Side-chain recognition between a minibinder and a Nocardia SnoaL-like protein

The target was a SnoaL-like domain-containing protein from Nocardia, possibly a single domain of a longer chain.

Target sequence: MGTTPIEPRALTEREIGVVTRLLSAGAAGSADYLAQIPSARIIATWGAGSPSVDVVVSAASATASGVTDGIFASGGVTDRAGAPIGEVMLWVEHGRLSAIEYAWYTDARPTSLPDPAQIEV

The starting binder was a helical miniprotein of 90 residues: SLEEYEDLFRELIERGGRHAVSLFVAWMDRQEAEAAGRPFDERRYDERLAFIAEKMGLSREEAVELVEIMREEGYSAEEVVSALRRLLAE

A model of the two together, with the target as the first chain:
């Protein structure tokens, strides 16, 4: 998936909510990743209009130790009727948050991340 | 037809739930990039397959083989995702 750089910005409330929901499962390292959120910045999208984004975290922030790069946490996304419509994933690299990915199953690409309440961890 | 694979698909869902769908969604993303001639992030793809395989209790090679079986049979990723999504919703 190609990326589109953007002017660095803080995470939106929706992005924070999704990350927090995914981290609520309590896997080892989650507390460190939660602590990274205030300094995290969005630096690219995964294509124009994509809700999936690349994240960077300040070098000054504590890293999560003892974890492997890749997908740290994921959750299934359902619509109001309970039908599966996608999956969200939290990516990490070198103990730092690195991306939020929304993989959708529906015909049209969503323009925003799902409501955290739609995510089953 | 995909109907002949229904027992396999039910086994995959029993084993991995939504991750069975995610496996073929990963293939769909790769297929779309290839068709468009766009660069594709091979490292993220490999890491996604490793994650999915772990959740399904499969080796990464086994997960790749499942995708290859559907591709070699001539199915589109979209068809397989649709079939699995329907079964998952049951």
């Amino acid at each position: 998936m190609g990326t589109t750089p953007i002017e660095p910005r803080a995470l939106t409330e929706r992005e924070i909510g999704v990350v927090t929901r995914l981290l609520s499962a309590g896997a080892a390292g989650s507390a460190d990743y939660l602590a990274q959120i205030p300094s995290a910045r969005i630096i690219a999208t995964w294509g124009a209009g994509s809700p999936s984004v690349d994240v960077v975290v300040s070098a000054a922030s504590a890293t999560a130790s003892g974890v492997t790069d890749g997908i740290f946490a994921s959750g299934g996304v359902t619509d109001r009727a309970g039908a599966p419509i996608g999956e969200v994933m939290l990516w990490v690299e070198h103990g730092r948050l690195s991306a939020i990915e929304y993989a959708w199953y529906t015909d049209a690409r969503p323009t925003s991340l799902p409501d955290p309440a739609q995510i089953e961890v | 037809s995909l109907e002949e694979y229904e027992d396999l698909f039910r086994e995959l869902i029993e084993r991995g739930g939504r991750h069975a769908v995610s496996l073929f969604v990963a293939w769909m993303d790769r297929q779309e990039a290839e068709a468009a001639g766009r660069p594709f992030d091979e490292r993220r793809y490999d890491e996604r397959l490793a994650f999915i395989a772990e959740k399904m209790g499969l080796s990464r090679e086994e997960a790749v083989e499942l995708v290859e079986i559907m591709r070699e049979e001539g199915y589109s990723a979209e068809e397989v995702v649709s079939a699995l999504r329907r079964l998952l919703a049951e």

The site was a face of β-strands and adjoining loops, where target aromatics W46, W91 and Y105 lay among acidic D54, D69, E87 and E101. The binder approached it with helices 2, 3 and 5. All structures and effects on binding were computed by modelling the interface, not measured. Each step edited the parent, the best design up to that point.

1. R43H/R44S changed neighbouring arginines in helix 3. R43 had formed salt bridges with target D69 and E93, while R44 had paired with target D54 and rested on W46 and W91. The variant was a far poorer predicted binder, and the starting design remained the parent. No reliable binding mode emerged. Serine was probably too short to cover the tryptophans, although the histidine could also have contributed.

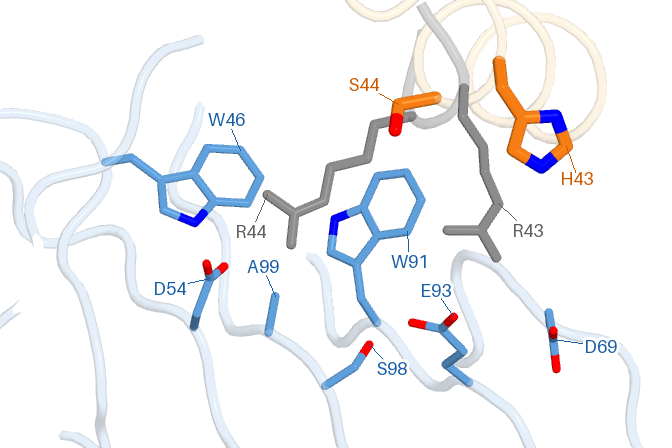
R43H/R44S overlaid on the parent's pose near target W46, D54, D69, W91 and E93, with old side chains gray, new ones orange and target residues blue. Throughout, dashed lines are the polar contacts of just the one model drawn; the text goes by what most predictions agree on, which may be fewer bonds.

2. R48F/R85E replaced a helix 3 arginine that lay against target I71 and W91 and paired with E101, and a helix 5 arginine that met target Y105 and hydrogen-bonded to the P84 backbone. The result was a much poorer predicted binder and was dropped. Its placement was uncertain. Phenylalanine could not form the salt bridge, and glutamate could not donate the hydrogen bond, so either loss might have mattered.

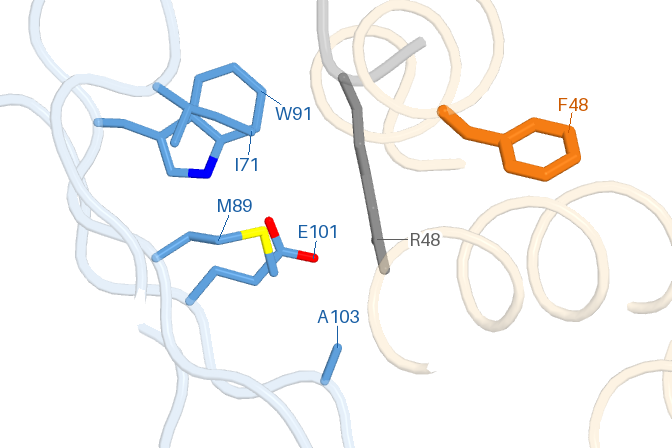
R48F overlaid on the parent's pose beside target I71, W91 and E101.

3. R18E/R44Q altered helices 2 and 3. R18 had hydrogen-bonded to target S74, lain across G75 and G76 and paired with E87; R44 had joined target D54 and the tryptophans. A far poorer predicted binder resulted, leaving the parent unchanged. The model found no convincing pose, plausibly because positive charge was neutralized or reversed opposite target carboxylates.

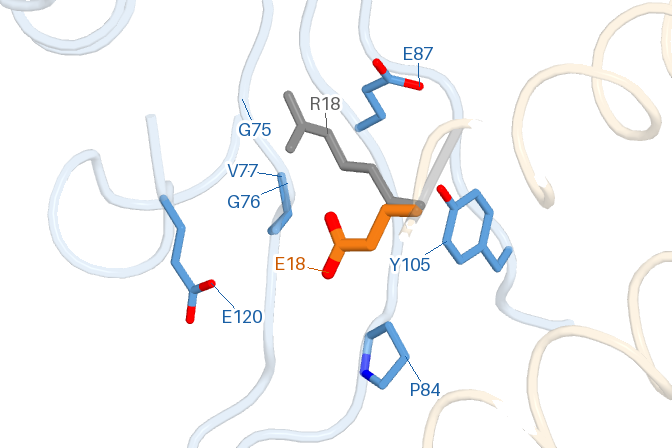
R18E overlaid on the parent's pose beside target G75, G76 and E87.

4. P39R/R48H/R85D/L88R combined loop and helix edits. P39 had grazed target M1 and G2, R48 had engaged target I71, W91 and E101, and R85 and L88 had both met target P84. This was a far poorer predicted binder and was set aside. Its contacts could not be trusted. Histidine and aspartate lacked arginine's reach, but no single edit could be blamed.

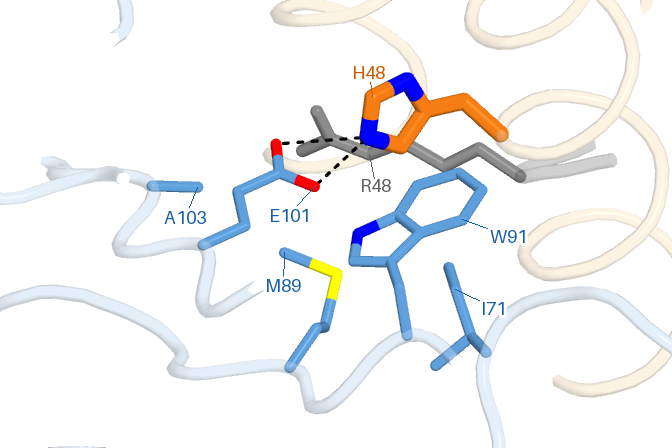
R48H beside target I71, W91 and E101.

5. R18K/S22V changed the helix 2 residues that held target E87, R18 by a salt bridge and S22 by a hydrogen bond. The pair gave a much poorer predicted binder and was not kept. No dependable pose remained. Lysine preserved the charge, which suggested that arginine's flat, hydrogen-bonding guanidinium group, the serine hydroxyl, or both were important.

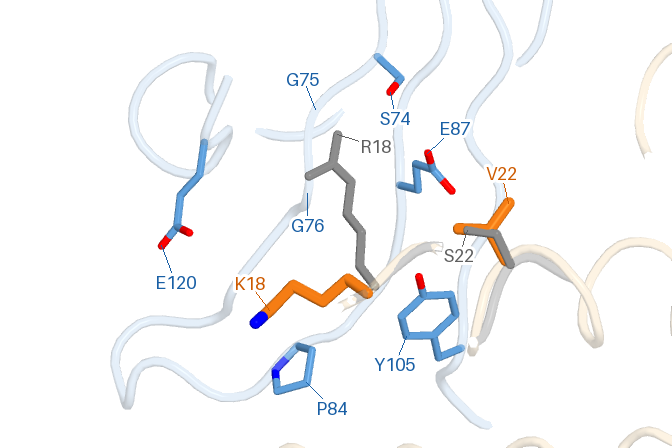
R18K/S22V overlaid on the parent's pose near target S74, E87 and Y105.

6. M28K/R43K replaced a helix 2 methionine with no persistent target contact and the arginine paired with target D69 and E93. The variant was a far better predicted binder and became the parent. K28 only brushed target W104 and T106, K43 had no lasting partner, and binder R18 now packed against target E87. These contacts hardly explained the gain, but the salt bridges of R43 were evidently dispensable.

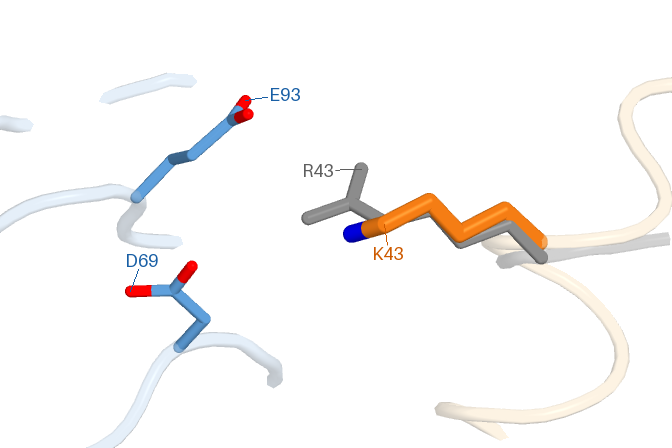
R43K beside target D69 and E93.

7. F40L/E47R changed a loop phenylalanine resting on target M1 and a helix 3 glutamate resting on target W91. The variant was a comparable predicted binder, so the parent stayed. R47 retained the W91 contact and added a salt bridge to target D69, while L40 scarcely reached M1. A gain and a loss may have cancelled, or both may have been minor.

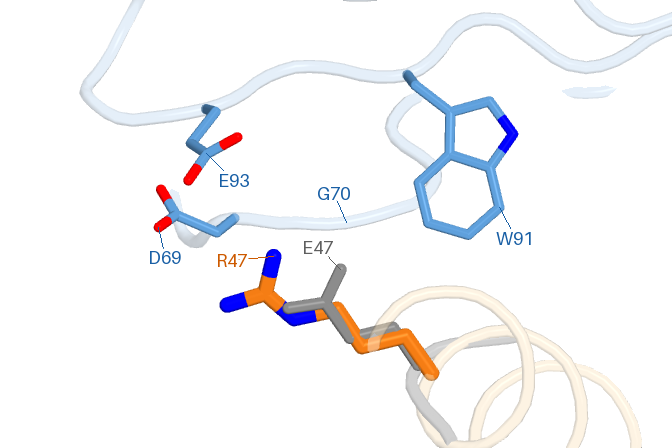
E47R beside target D69 and W91.

8. R18D/S22K/D29R/R48N redistributed charge. R18 and S22 had bonded to target E87, D29 had sat near the like-charged target E101, and R48 had paired with E101. The design was a far poorer predicted binder and was discarded. It had no well-defined pose. Any relief of repulsion at position 29 was presumably outweighed by other changes, including an aspartate facing E87.

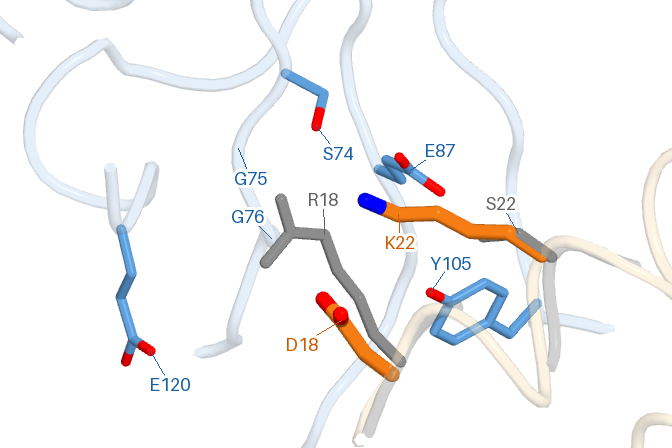
R18D/S22K overlaid on the parent's pose near target S74, E87 and Y105.

9. R18Y/E47R/V81L/A89I replaced the arginine paired with target E87, along with residues touching target W91, Y105 and P84, respectively. A much poorer predicted binder emerged, and the parent stood. Y18 hydrogen-bonded to the target G76 backbone and packed on E87 and Y105, but could not supply a salt bridge. R47 paired with target D69, L81 lost Y105, and I89 merely grazed target A83. Since E47R had been tolerated in step 7, the lost charge at 18 or the loosened helix 5 contacts seemed likelier causes.

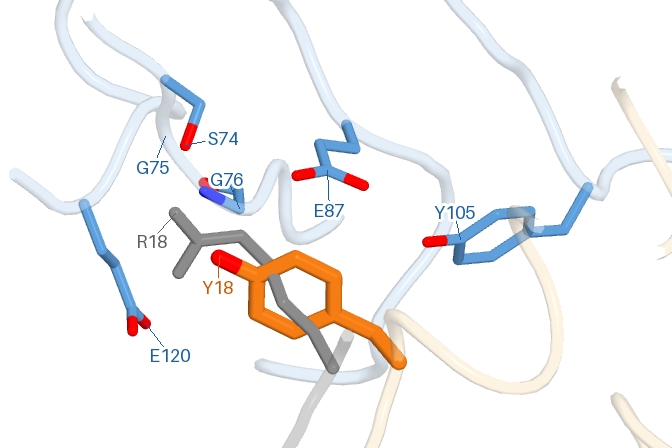
R18Y beside target S74, G76, E87 and Y105.

10. H19S/E47R/F51Y/I52A edited helices 2 and 3. H19 had lightly touched target S74 and E87, E47 had met target W91, F51 had packed on target I71 and S74, and I52 had lacked a steady partner. This design was a better predicted binder, and all four edits were carried forward. Y51 kept I71 and hydrogen-bonded to S74, R47 lay against target D69 and W91, and S19 and A52 made little or no contact. Binder R18 and S22 gained hydrogen bonds to target Y105, and V25 reached target A103. Tyrosine plausibly suited a spot that was both nonpolar and polar, though its contribution was not isolated.

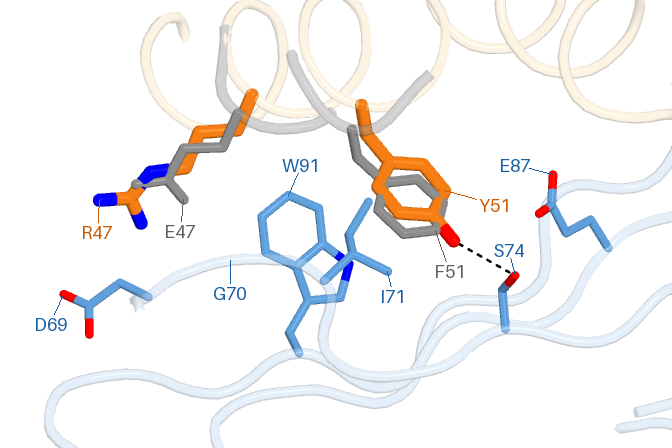
F51Y/E47R beside target D69, I71, S74 and W91.

11. R44K/E73G changed the arginine that paired with target D54 and covered W46 and W91, together with a helix 4 glutamate without steady target contact. The outcome was a better predicted binder, which became the parent. K44 gave up the salt bridge but kept the tryptophans and added target M1; G73 had no partner. Binder D41 formed a backbone hydrogen bond with M1, Y45 packed on it, and R38 reached target G47. Closer engagement of the target's N-terminus may have helped, although either edit could have been responsible.

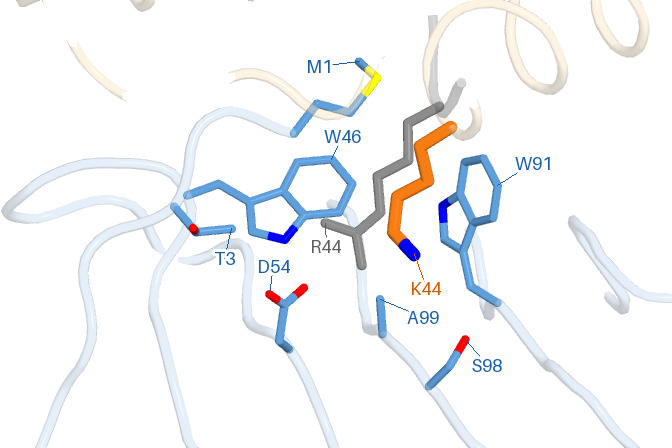
R44K beside target M1, W46, D54 and W91.

12. R18L/R48I put branched hydrocarbons in place of the arginines paired with target E87 and E101. R48 had also packed among target M1, I71, M89 and W91. The variant was a far poorer predicted binder and was not adopted. It could not be placed with confidence, probably because these shorter, nonpolar side chains left the glutamates without charged partners.

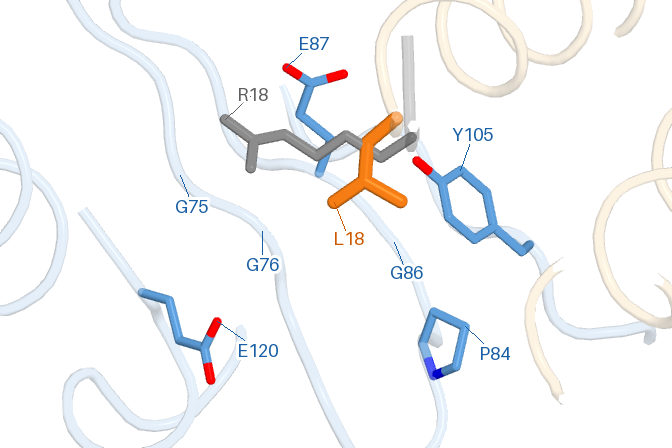
R18L overlaid on the parent's pose beside target G75, G76, E87 and Y105.

13. S22T/A26P/K44Y/Y51E touched helices 2 and 3. S22 had bonded to target E87 and Y105, A26 had grazed target M1, K44 had covered the target tryptophans, and Y51 had met target I71 and S74. Together the edits made a much poorer predicted binder, and none was retained. No credible pose was found. Proline may have distorted helix 2, while glutamate at 51 removed an aromatic ring and added charge near an acidic surface.

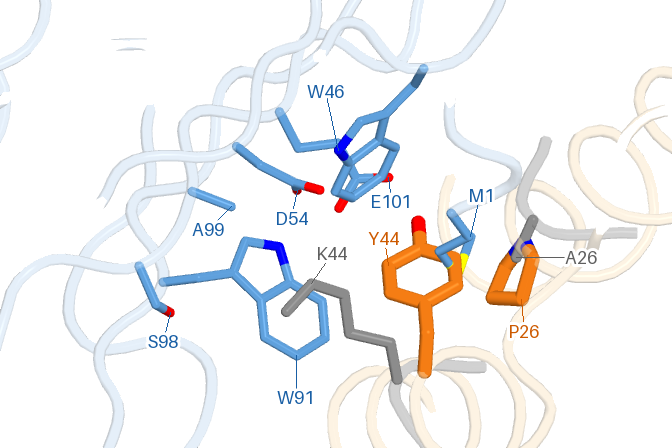
K44Y/A26P overlaid on the parent's pose near target M1, W46 and W91.

14. D29L/L88A replaced the aspartate that touched target M1 near E101 and the helix 5 leucine on target P84. The parent was kept, as this was a far poorer predicted binder. Its binding mode was unresolved. Removing an apparent repulsion was not enough: alanine may have left P84 uncovered, or D29 may have had a role that its contacts did not reveal.

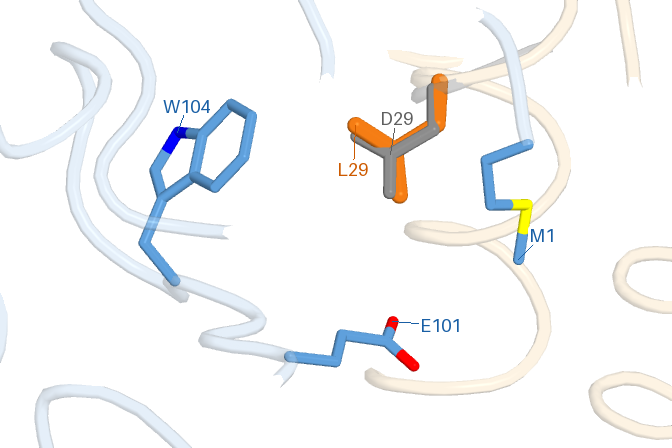
D29L beside target M1, E101 and W104.

15. A33Q/R38H/F40Y/L88W changed residues that had, respectively, brushed target G2 and packed on target G47, M1 and P84. The combination was a much poorer predicted binder and was dropped. Q33 reached M1 and W88 stayed on P84, but H38 only skimmed G2 and Y40 lost steady contact. Binder D41 and K44 also released M1, and R18 lost its bond to target Y105. A disturbed fit around the target's N-terminus was a plausible cause.

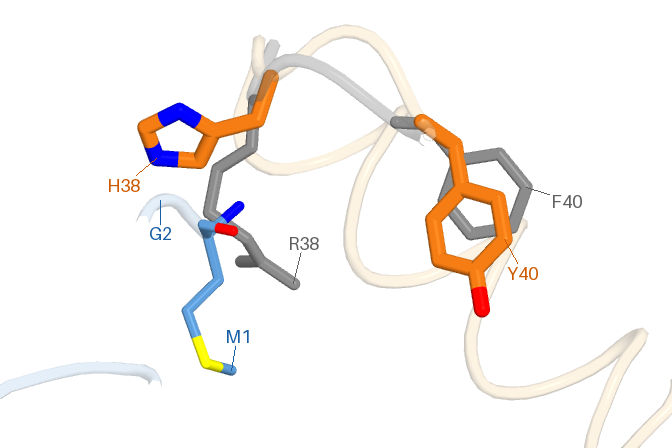
R38H/F40Y beside target M1 and G2, with the parent overlaid on the variant's pose.

16. S22L/F40D replaced the serine bonded to target E87 and Y105 and the phenylalanine on target M1. It gave a far poorer predicted binder, so the parent remained. L22 packed on target E87 and M89 without hydrogen bonding, and D40 had no steady partner. Binder R18 lost its bond to Y105, and V25 left target A103. Leucine's bulk may have displaced helix 2, compounding the loss of nonpolar contact with M1.

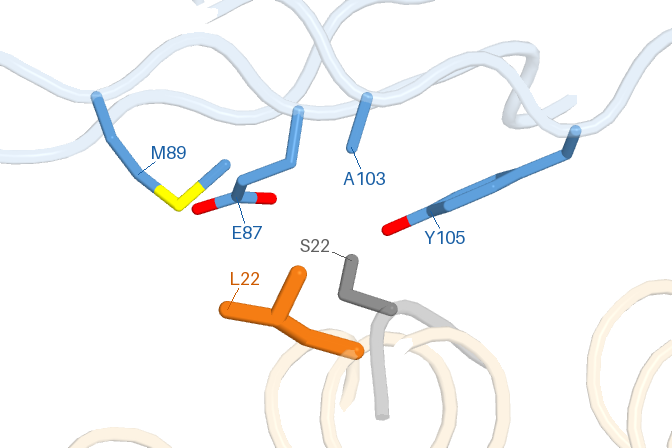
S22L beside target E87, M89, A103 and Y105.

17. K28L/K44N exchanged a lysine grazing target W104 and another lying on target M1, W46 and W91. This was a far poorer predicted binder and was not carried forward. No trustworthy pose resulted. Asparagine probably lacked the length and charge to lie along the tryptophans, though K28L might also have undone some of the gain from step 6.

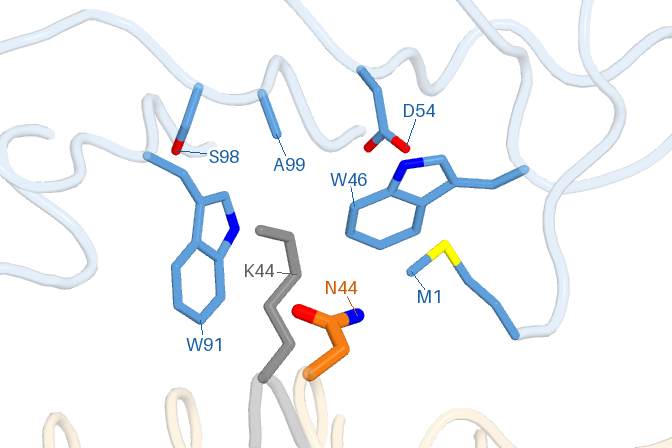
K44N beside target M1, W46, D54 and W91.

The best design came from step 11 and carried H19S/M28K/R43K/R44K/E47R/F51Y/I52A/E73G. It was a far better predicted binder than the start, with a confidently modelled interface.

Final sequence: SLEEYEDLFRELIERGGRSAVSLFVAWKDRQEAEAAGRPFDEKKYDRRLAYAAEKMGLSREEAVELVEIMREGGYSAEEVVSALRRLLAE

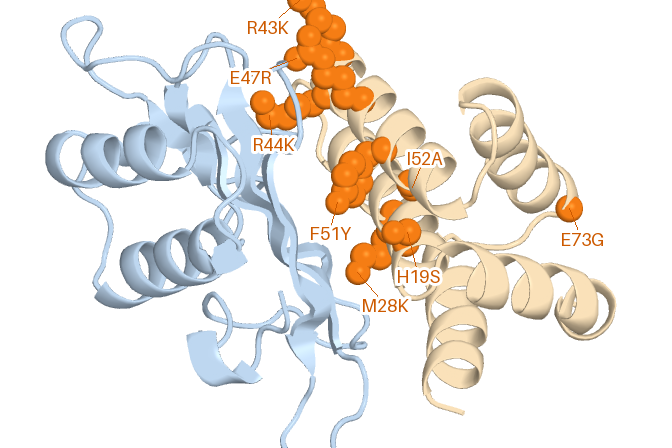
The final complex, with the target pale blue, the binder pale orange and side chains differing from the start as orange spheres.

Because edits always came in groups, the preferences at individual positions remained inferences. The predictions favored long, positively charged side chains that could lie across this surface and, in most cases, reach a carboxylate. Binder R18 spanned target G75 and G76 to meet E87, and R48 crossed target I71, M89 and W91 to meet E101. Every variant replacing either was a far poorer predicted binder. Position 44 suited lysine or arginine over target W46 and W91, with the D54 salt bridge optional. Arginine at 47 could reach target D69, whereas 43 needed no salt bridge.

Around this core, the predictions favored a small hydroxyl, serine, at binder position 22 for target E87 and Y105, and an aromatic ring at 51, preferably tyrosine, for target I71 and S74. They favored keeping binder V21, V25, V81 and R85 against target Y105, L88 against target P84, and a nonpolar residue at 40 against target M1. Changes to avoid were acids at binder positions 18, 40, 51 and 85, neutral replacements at 18, 44 and 48, larger side chains at 22, and proline within helix 2.